The target is an SseB protein N-terminal domain-containing protein from Actinopolyspora.

Target sequence: MGSVSVGGEVAEAARRLHADECSLAEFLPVFAAGFFYTRTSAESPKLFVADVSSQGCWACVFTTKQRLASHAGECDYLGLSGGEFARFVPADVGLVIDVEDEHAVSLPPSVLAEVATMPLAEEE

Starting nanobody, numbered sequentially along the chain: QVQLVESGGGLVQPGGRLRLSCAASGFTGDIVPMQWYRQSPGTERELVAAIIVRTGYADYGDSVKGRFTISRDNAKTTVYLEMNSLKPEDTATYYCSAWDRDGRYWGRGTQVTVSS

This is the structural model for those sequences.
């Protein structure tokens, strides 16, 4: 059984995706096994979601707590694997991975639905 | 109905140990991330520890690393916070928090008092 934390592997896969050196089908297993952090707040009972007009609603996830903090400042967070996030966010919400990085990746809801059909990694 | 029930708080001397429990019920999905927070009067709630119940992956706040351990039972319905080398500054109400797809839930809290 594999581990759930592969931050550097996600970043390299994102670079390769942007460079057309791998397909989305090759990226998704790396995303599913990766570990990510999203901003939360003690005052908010729901995940933060941005309404990006004609592009729909998106949640930002980050491969490191440092990237989250650079984006949102010191804040509470929720950490999950990519496969867990794909099942966890509302069905009409997409994900943006490392939104301020030069190789940010956007996964629309239809792609997340596909990830949600993949097996979750078991504990080791 | 979702419920989180904390137990195990109490009065303990500095250097002592306590084990807190949080029993979770009523969740409909398999993914239930769980966290411990604490709050002293006049302060903001502080994230103490977090666990991914399904995998056991754990993370800790800086002030408790090396002293506290978060874990879960085999049935993955209860999480624990084992607190060692307790200090007066650990005195707080400790809250369990859990998430499902619909949002976050809180327990009522359990009091931990570390006093000589």

All structures and binding effects here are computed, so experiments might tell a different story.

## Variant 1: Gly56Tyr and Asp59Gly

Together, the CDR2 mutations Gly56Tyr and Asp59Gly are predicted to diminish binding sharply. In the starting design, Gly56 has no stable contact, while Asp59 forms a salt bridge with target Lys65 and a hydrogen bond to target Tyr77. Glycine can supply neither, and the variant has no reliable binding pose. Losing the carboxylate is a plausible cause, but the bulky tyrosine could also be responsible. The starting design remains the incumbent, meaning the best so far.

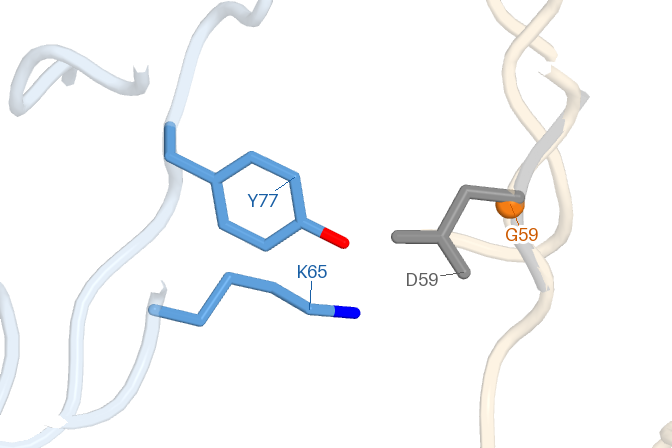
Asp59Gly laid onto the earlier pose near target Lys65 and Tyr77, with the old side chain gray, the new one orange and target residues blue. Only one of the repeated predictions is pictured each time, with dashes for its possible hydrogen bonds; a bond that most other predictions lack is treated as absent in the text.

## Variant 2: Ile31Tyr

Ile31Tyr, in CDR1, is predicted to diminish binding severely and is dropped. The isoleucine rests against Glu84, Arg87 and Phe88 on a target helix. With tyrosine, the complex cannot be modelled with confidence. A long, rigid ring probably fits poorly where a compact branched side chain sat.

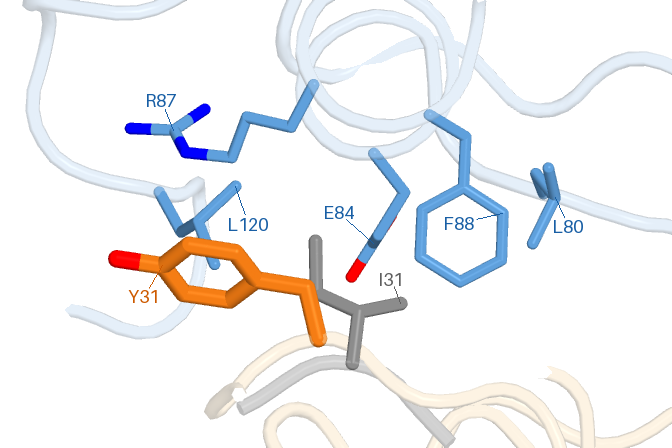
Ile31Tyr with target Leu80, Glu84, Arg87, Phe88 and Leu120.

## Variant 3: Pro33Leu

Further along CDR1, Pro33Leu is predicted to diminish binding greatly, so the incumbent stands. Pro33 lies against the target's hydrophobic Leu78 and Phe88. Leucine is hydrophobic too, yet it yields no dependable pose. Proline also restrains the backbone, so the loop's shape may matter here as much as its surface.

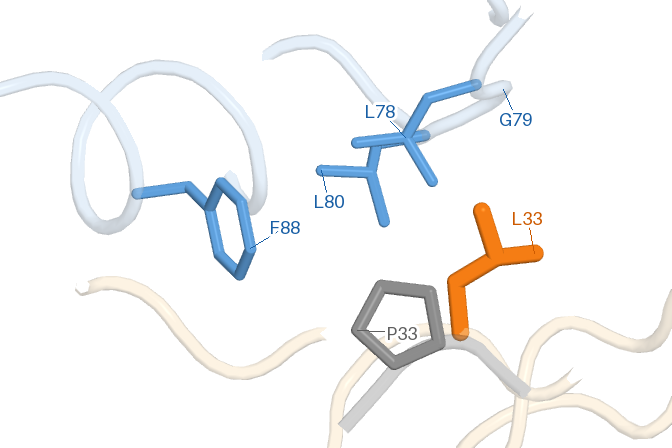
Pro33Leu laid onto the earlier pose, with target Leu78, Leu80 and Phe88.

## Variant 4: Pro33Ala

Pro33Ala is predicted to diminish binding by a wide margin and is not kept. Alanine offers less surface to target Leu78 and Phe88 than proline does, and the placement again becomes uncertain. Since both a larger and a smaller residue fare badly, crowding alone is an unlikely explanation. With these neighbours, the loop seems to depend on proline's fit or stiffness.

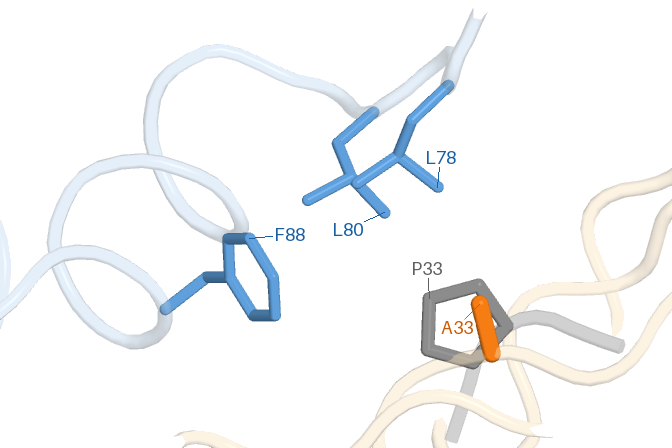
Pro33Ala with target Leu78, Leu80 and Phe88.

## Variant 5: Asp102Tyr

The CDR3 mutation Asp102Tyr is predicted to diminish binding drastically and is discarded. Asp102 only grazes target Lys46, yet tyrosine leaves the nanobody without a trustworthy pose. So light a contact does not explain the result. The aspartate might support the loop's conformation or offer a favorable charge near the lysine.

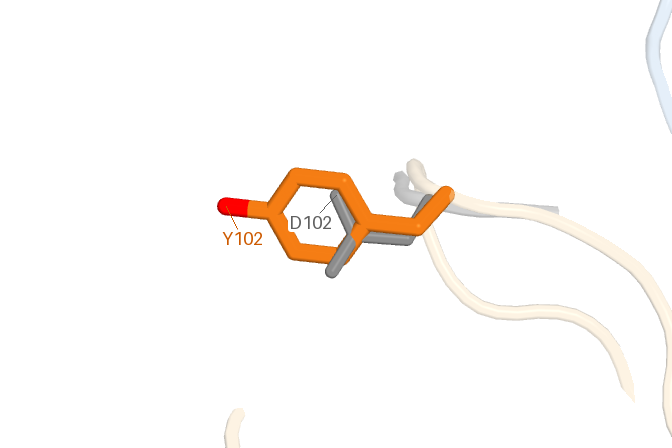
Asp102Tyr, with no target residue near enough to draw.

## Variant 6: Asp100Trp and Arg101Gly

Combining Asp100Trp and Arg101Gly in CDR3 is predicted to diminish binding strongly, leaving the incumbent in place. Asp100 just brushes target Phe88, whereas Arg101 hydrogen-bonds to the backbone of target Val89 and leans on Pro90. No convincing pose emerges for the pair. Glycine removes the arginine's reach and loosens the loop, while tryptophan adds bulk next door, and their effects cannot be separated.

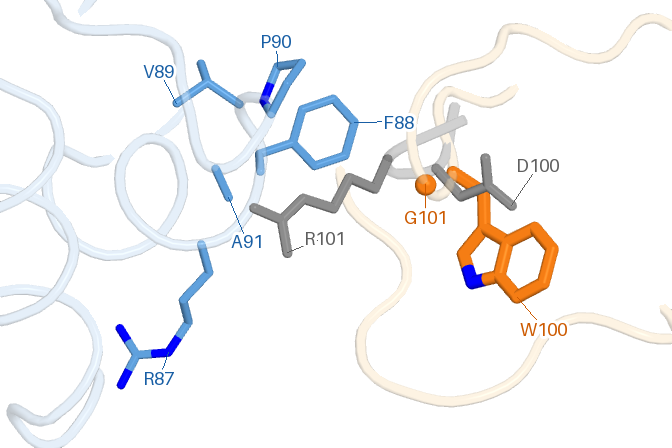
Arg101Gly and Asp100Trp laid onto the earlier pose, with target Arg87, Phe88, Val89 and Pro90.

## Variant 7: Arg54Trp

In CDR2, Arg54Trp is predicted to diminish binding substantially and is set aside. Arg54 forms a salt bridge with target Glu84, lies along Leu120 and hydrogen-bonds to the backbone of Ala121. The tryptophan variant has no well-defined placement. This acidic part of the target probably suits a flexible, positive side chain better than a broad neutral ring.

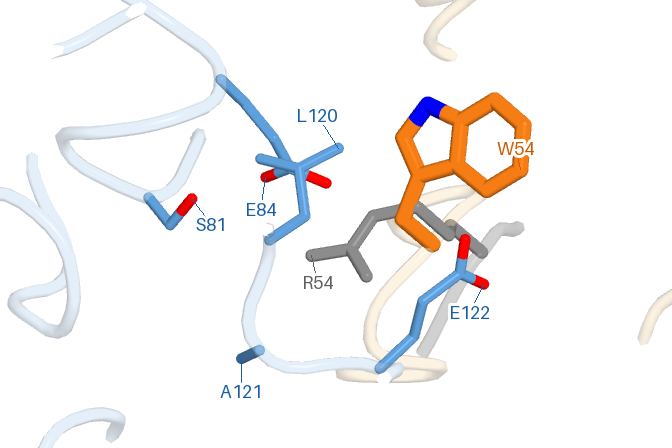
Arg54Trp with target Glu84, Leu120, Ala121 and Glu122.

## Variant 8: Asp102Phe

Asp102Phe is predicted to diminish binding heavily, and the aspartate stays. Its faint contact with target Lys46 gives way to a complex that cannot be placed reliably. Phenylalanine behaves like tyrosine at this CDR3 position, so the hydroxyl is unlikely to be the problem. Either aromatic bulk or loss of the aspartate could account for both results.

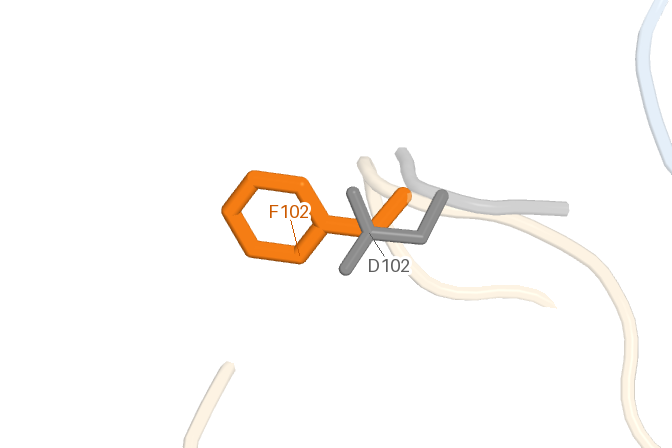
Asp102Phe, with no target residue within drawing range.

## Variant 9: Ile52Thr

Ile52Thr, in CDR2, is predicted to boost binding and becomes the incumbent. Isoleucine contacts target Phe35 and Leu80, and threonine keeps both while also touching Glu84. Its smaller, partly polar side chain may suit this border between hydrophobic strands and a charged helix.

The neighbours shift too. Binder Thr55 now touches and hydrogen-bonds to target Glu84, and binder Arg101 settles against Phe88. Binder Arg54 loses its salt bridge to Glu84 and its bond to the Ala121 backbone, so those particular interactions appear replaceable.

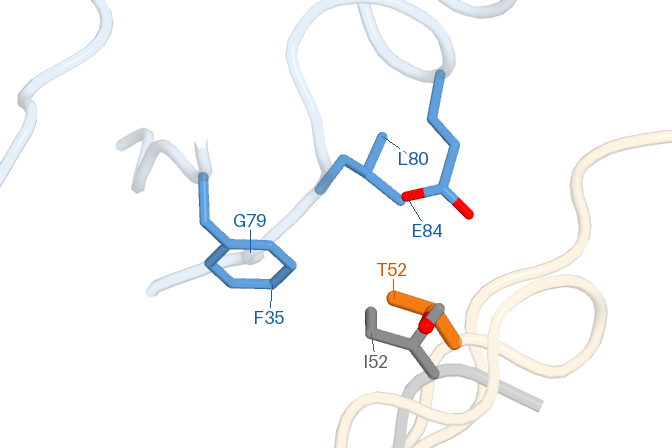
Ile52Thr with target Phe35, Gly79, Leu80 and Glu84.

## Variant 10: Asp59Trp and Trp99Leu

Pairing Asp59Trp in CDR2 with Trp99Leu in CDR3 is predicted to diminish binding dramatically, and neither is adopted. Asp59 engages target Lys65 and Tyr77, while Trp99 spreads across target Thr40, Pro45, Lys46, Leu47, Leu78 and Phe88. The variant finds no credible pose. Tryptophan cannot make the salt bridge, and leucine is unlikely to span so broad a patch, so either change could be responsible.

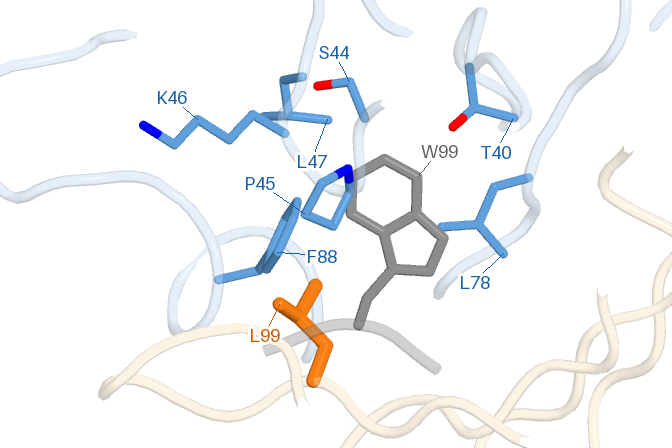
Trp99Leu with target Thr40, Pro45, Lys46, Leu47, Leu78 and Phe88.

## Variant 11: Asp102Thr and Arg104Ile

The CDR3 pair Asp102Thr and Arg104Ile is predicted to diminish binding steeply and is not carried forward. Asp102 skims target Lys46. Arg104 hydrogen-bonds to the backbone of target Ser41, rests on Pro45 and shares a backbone-to-backbone hydrogen bond with that proline. After mutation, the pose is unreliable. Isoleucine lacks arginine's side-chain donors, but it cannot take sole blame, since replacing Asp102 has already proved costly on its own.

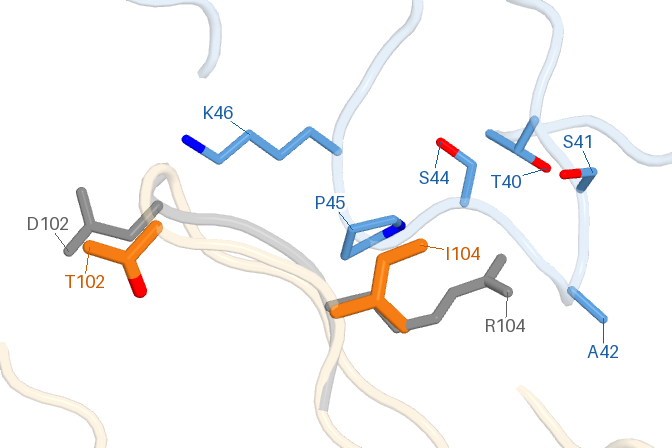
Arg104Ile and Asp102Thr laid onto the earlier pose, with target Thr40, Ser41, Pro45 and Lys46.

## Variant 12: Arg101Met

Arg101Met is predicted to diminish binding, so the incumbent keeps its arginine. That CDR3 side chain hydrogen-bonds to the backbones of target Arg87, Phe88 and Val89 and lies against Phe88. Methionine makes only glancing contact with Phe88 and Pro90. Backbone carbonyls at the end of a helix welcome hydrogen-bond donors, which probably explains why a long but nonpolar substitute falls short.

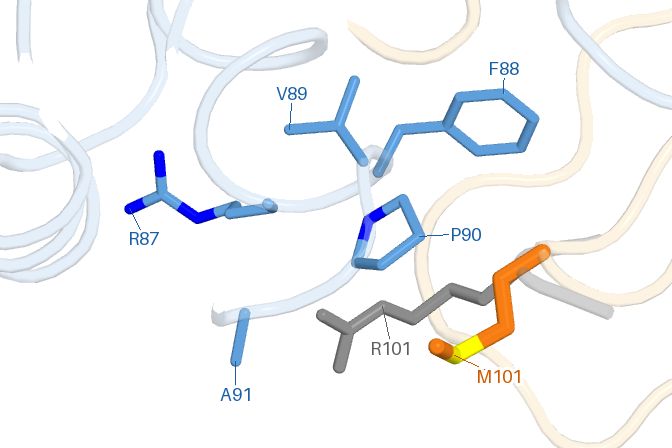
Arg101Met with target Arg87, Phe88, Val89 and Pro90.

## Variant 13: Ile31Leu

Swapping isomers with Ile31Leu is predicted to diminish binding, and the mutation is dropped. In the incumbent, this CDR1 isoleucine contacts target Leu80, Glu84, Arg87 and Phe88. Leucine retains Glu84 and Arg87 but loses both hydrophobic partners. Taken with the tyrosine result, this suggests that isoleucine's branching gives a fit that hydrophobicity alone cannot.

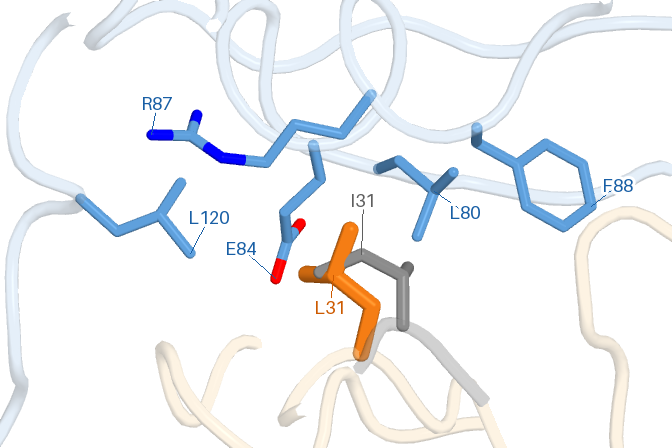
Ile31Leu with target Leu80, Glu84, Arg87 and Phe88.

## Variant 14: Val32Phe

Val32Phe, also in CDR1, is predicted to boost binding and joins Thr52 in the new incumbent. Valine has no lasting target contact, whereas phenylalanine nestles against target Leu80, Glu84, Arg87 and Phe88. Meanwhile, binder Ile31 gives up Glu84 and Phe88, and binder Pro33 gives up Phe88. The ring seems to take over this patch from its neighbours and cover it more effectively. An aromatic residue thus fares very differently at position 32 than at 31.

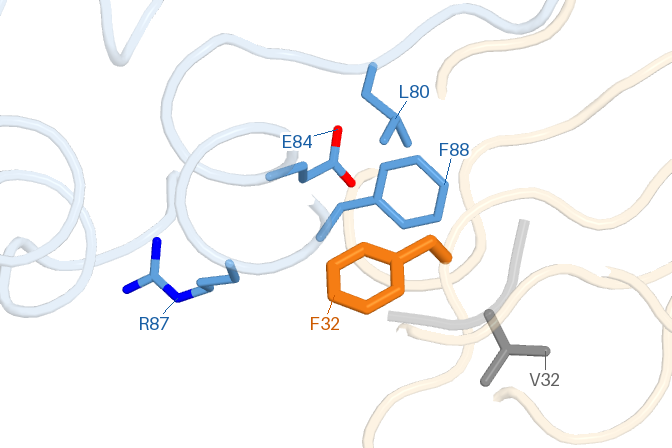
Val32Phe with target Leu80, Glu84, Arg87 and Phe88.

## Variant 15: Asp100Ser

Asp100Ser is predicted to leave binding essentially unchanged, and the incumbent is retained. Both residues barely reach target Phe88 from CDR3, although binder Arg101 loses its close contact with that ring in the variant. The negative charge at position 100 appears dispensable, at least when another small polar residue replaces it.

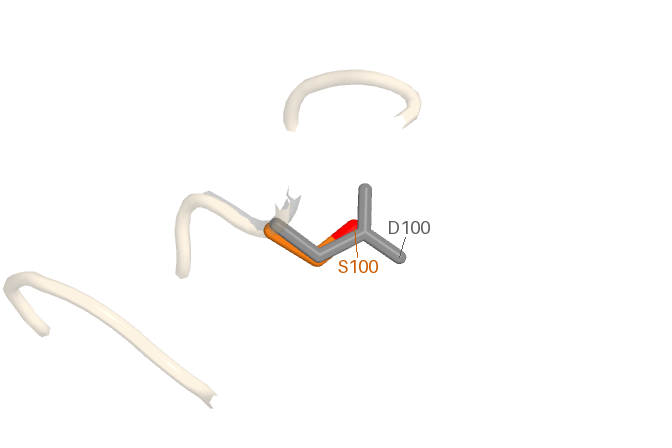
Asp100Ser, with no target residue close enough to show.

## Variant 16: Pro33Ala and Tyr57Arg

Pro33Ala in CDR1 with Tyr57Arg in CDR2 is predicted to boost binding, and both enter the incumbent. Pro33 sits against target Leu80, while alanine only lightly touches Leu78 and Leu80. Arg57 keeps tyrosine's contact with target Phe35, an aromatic partner that can suit a guanidinium group. Elsewhere, binder Arg104 gains a hydrogen bond to target Thr40.

Neither mutation can be credited alone. Pro33Ala was very costly in the starting design, but Thr52 and Phe32 have since arrived. With Phe32 covering target Phe88, the proline may no longer be needed.

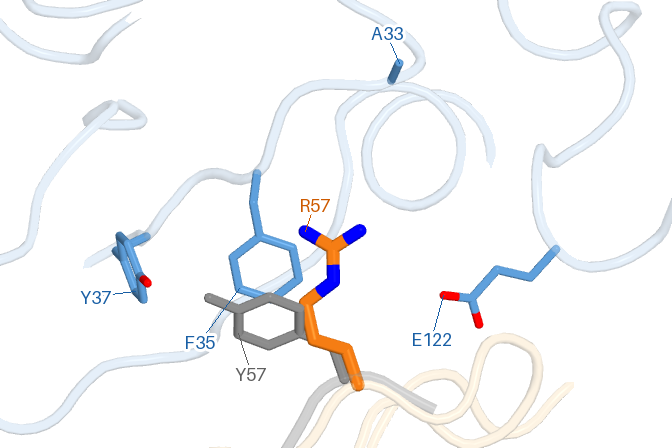
Tyr57Arg with the target's Ala33, Phe35, Tyr37 and Glu122.

## Variant 17: Arg57Phe

Arg57Phe is predicted to make little difference to binding, so Arg57 stays. Both side chains lie against target Phe35. The variant loses the hydrogen bonds from binder Asp59 to target Tyr77 and from binder Arg104 to target Thr40, at no evident cost. This CDR2 position apparently needs no positive charge, which also argues against that charge explaining the previous gain.

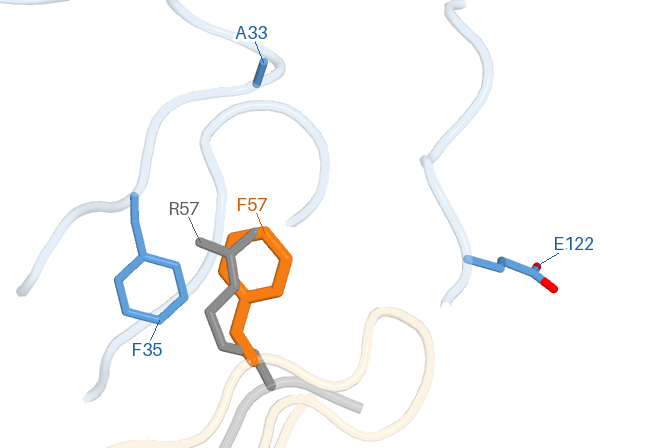
Arg57Phe with the target's Ala33, Phe35 and Glu122.

## What the predictions favor

The best design is variant 16, carrying Val32Phe, Pro33Ala, Ile52Thr and Tyr57Arg. It is predicted to bind far better than the starting nanobody, with a confidently modelled interface.

Final sequence: QVQLVESGGGLVQPGGRLRLSCAASGFTGDIFAMQWYRQSPGTERELVAAITVRTGRADYGDSVKGRFTISRDNAKTTVYLEMNSLKPEDTATYYCSAWDRDGRYWGRGTQVTVSS

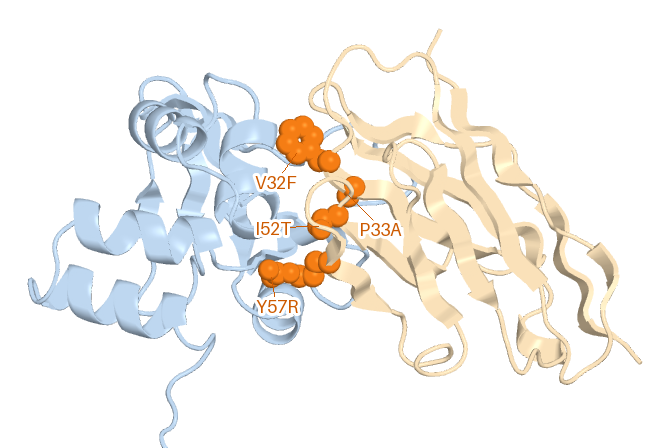
The whole final complex, with the target pale blue, the binder pale orange and side chains that differ from the start as orange spheres.

The predictions favor aromatic cover for the target's hydrophobic surface. Binder Phe32 covers Leu80, Phe88 and the adjoining helix, while Trp99 spans Leu78, Phe88 and the loop around Pro45. Position 52 favors threonine over isoleucine beside target Phe35, Leu80 and Glu84, with binder Thr55 hydrogen-bonding to the glutamate. Position 57 accepts arginine or phenylalanine against Phe35.

Around this core, the models favor polar partners. Binder Arg101 bonds to the target backbone at Arg87 and Val89, and Arg54 now pairs with target Glu123, despite lying near the like-charged Arg87. Binder Arg104 holds the target loop at Thr40, Ser41 and Pro45, and Asp59 pairs with Lys65. Arg104, Asp59 and Trp99 are changed only in double mutants, so their individual importance is less certain. Binder Gln35 and framework residues Tyr37, Leu47 and Trp106 add contacts that go untested.

The predictions argue against tyrosine or leucine at binder position 31, tryptophan at 54 and methionine at 101. They also disfavor aromatics at 102, where the final aspartate makes a backbone hydrogen bond with target Lys46. Avoid replacing Pro33 on its own in the starting loop, since alanine there is favored only in the company of Phe32, Thr52 and Arg57.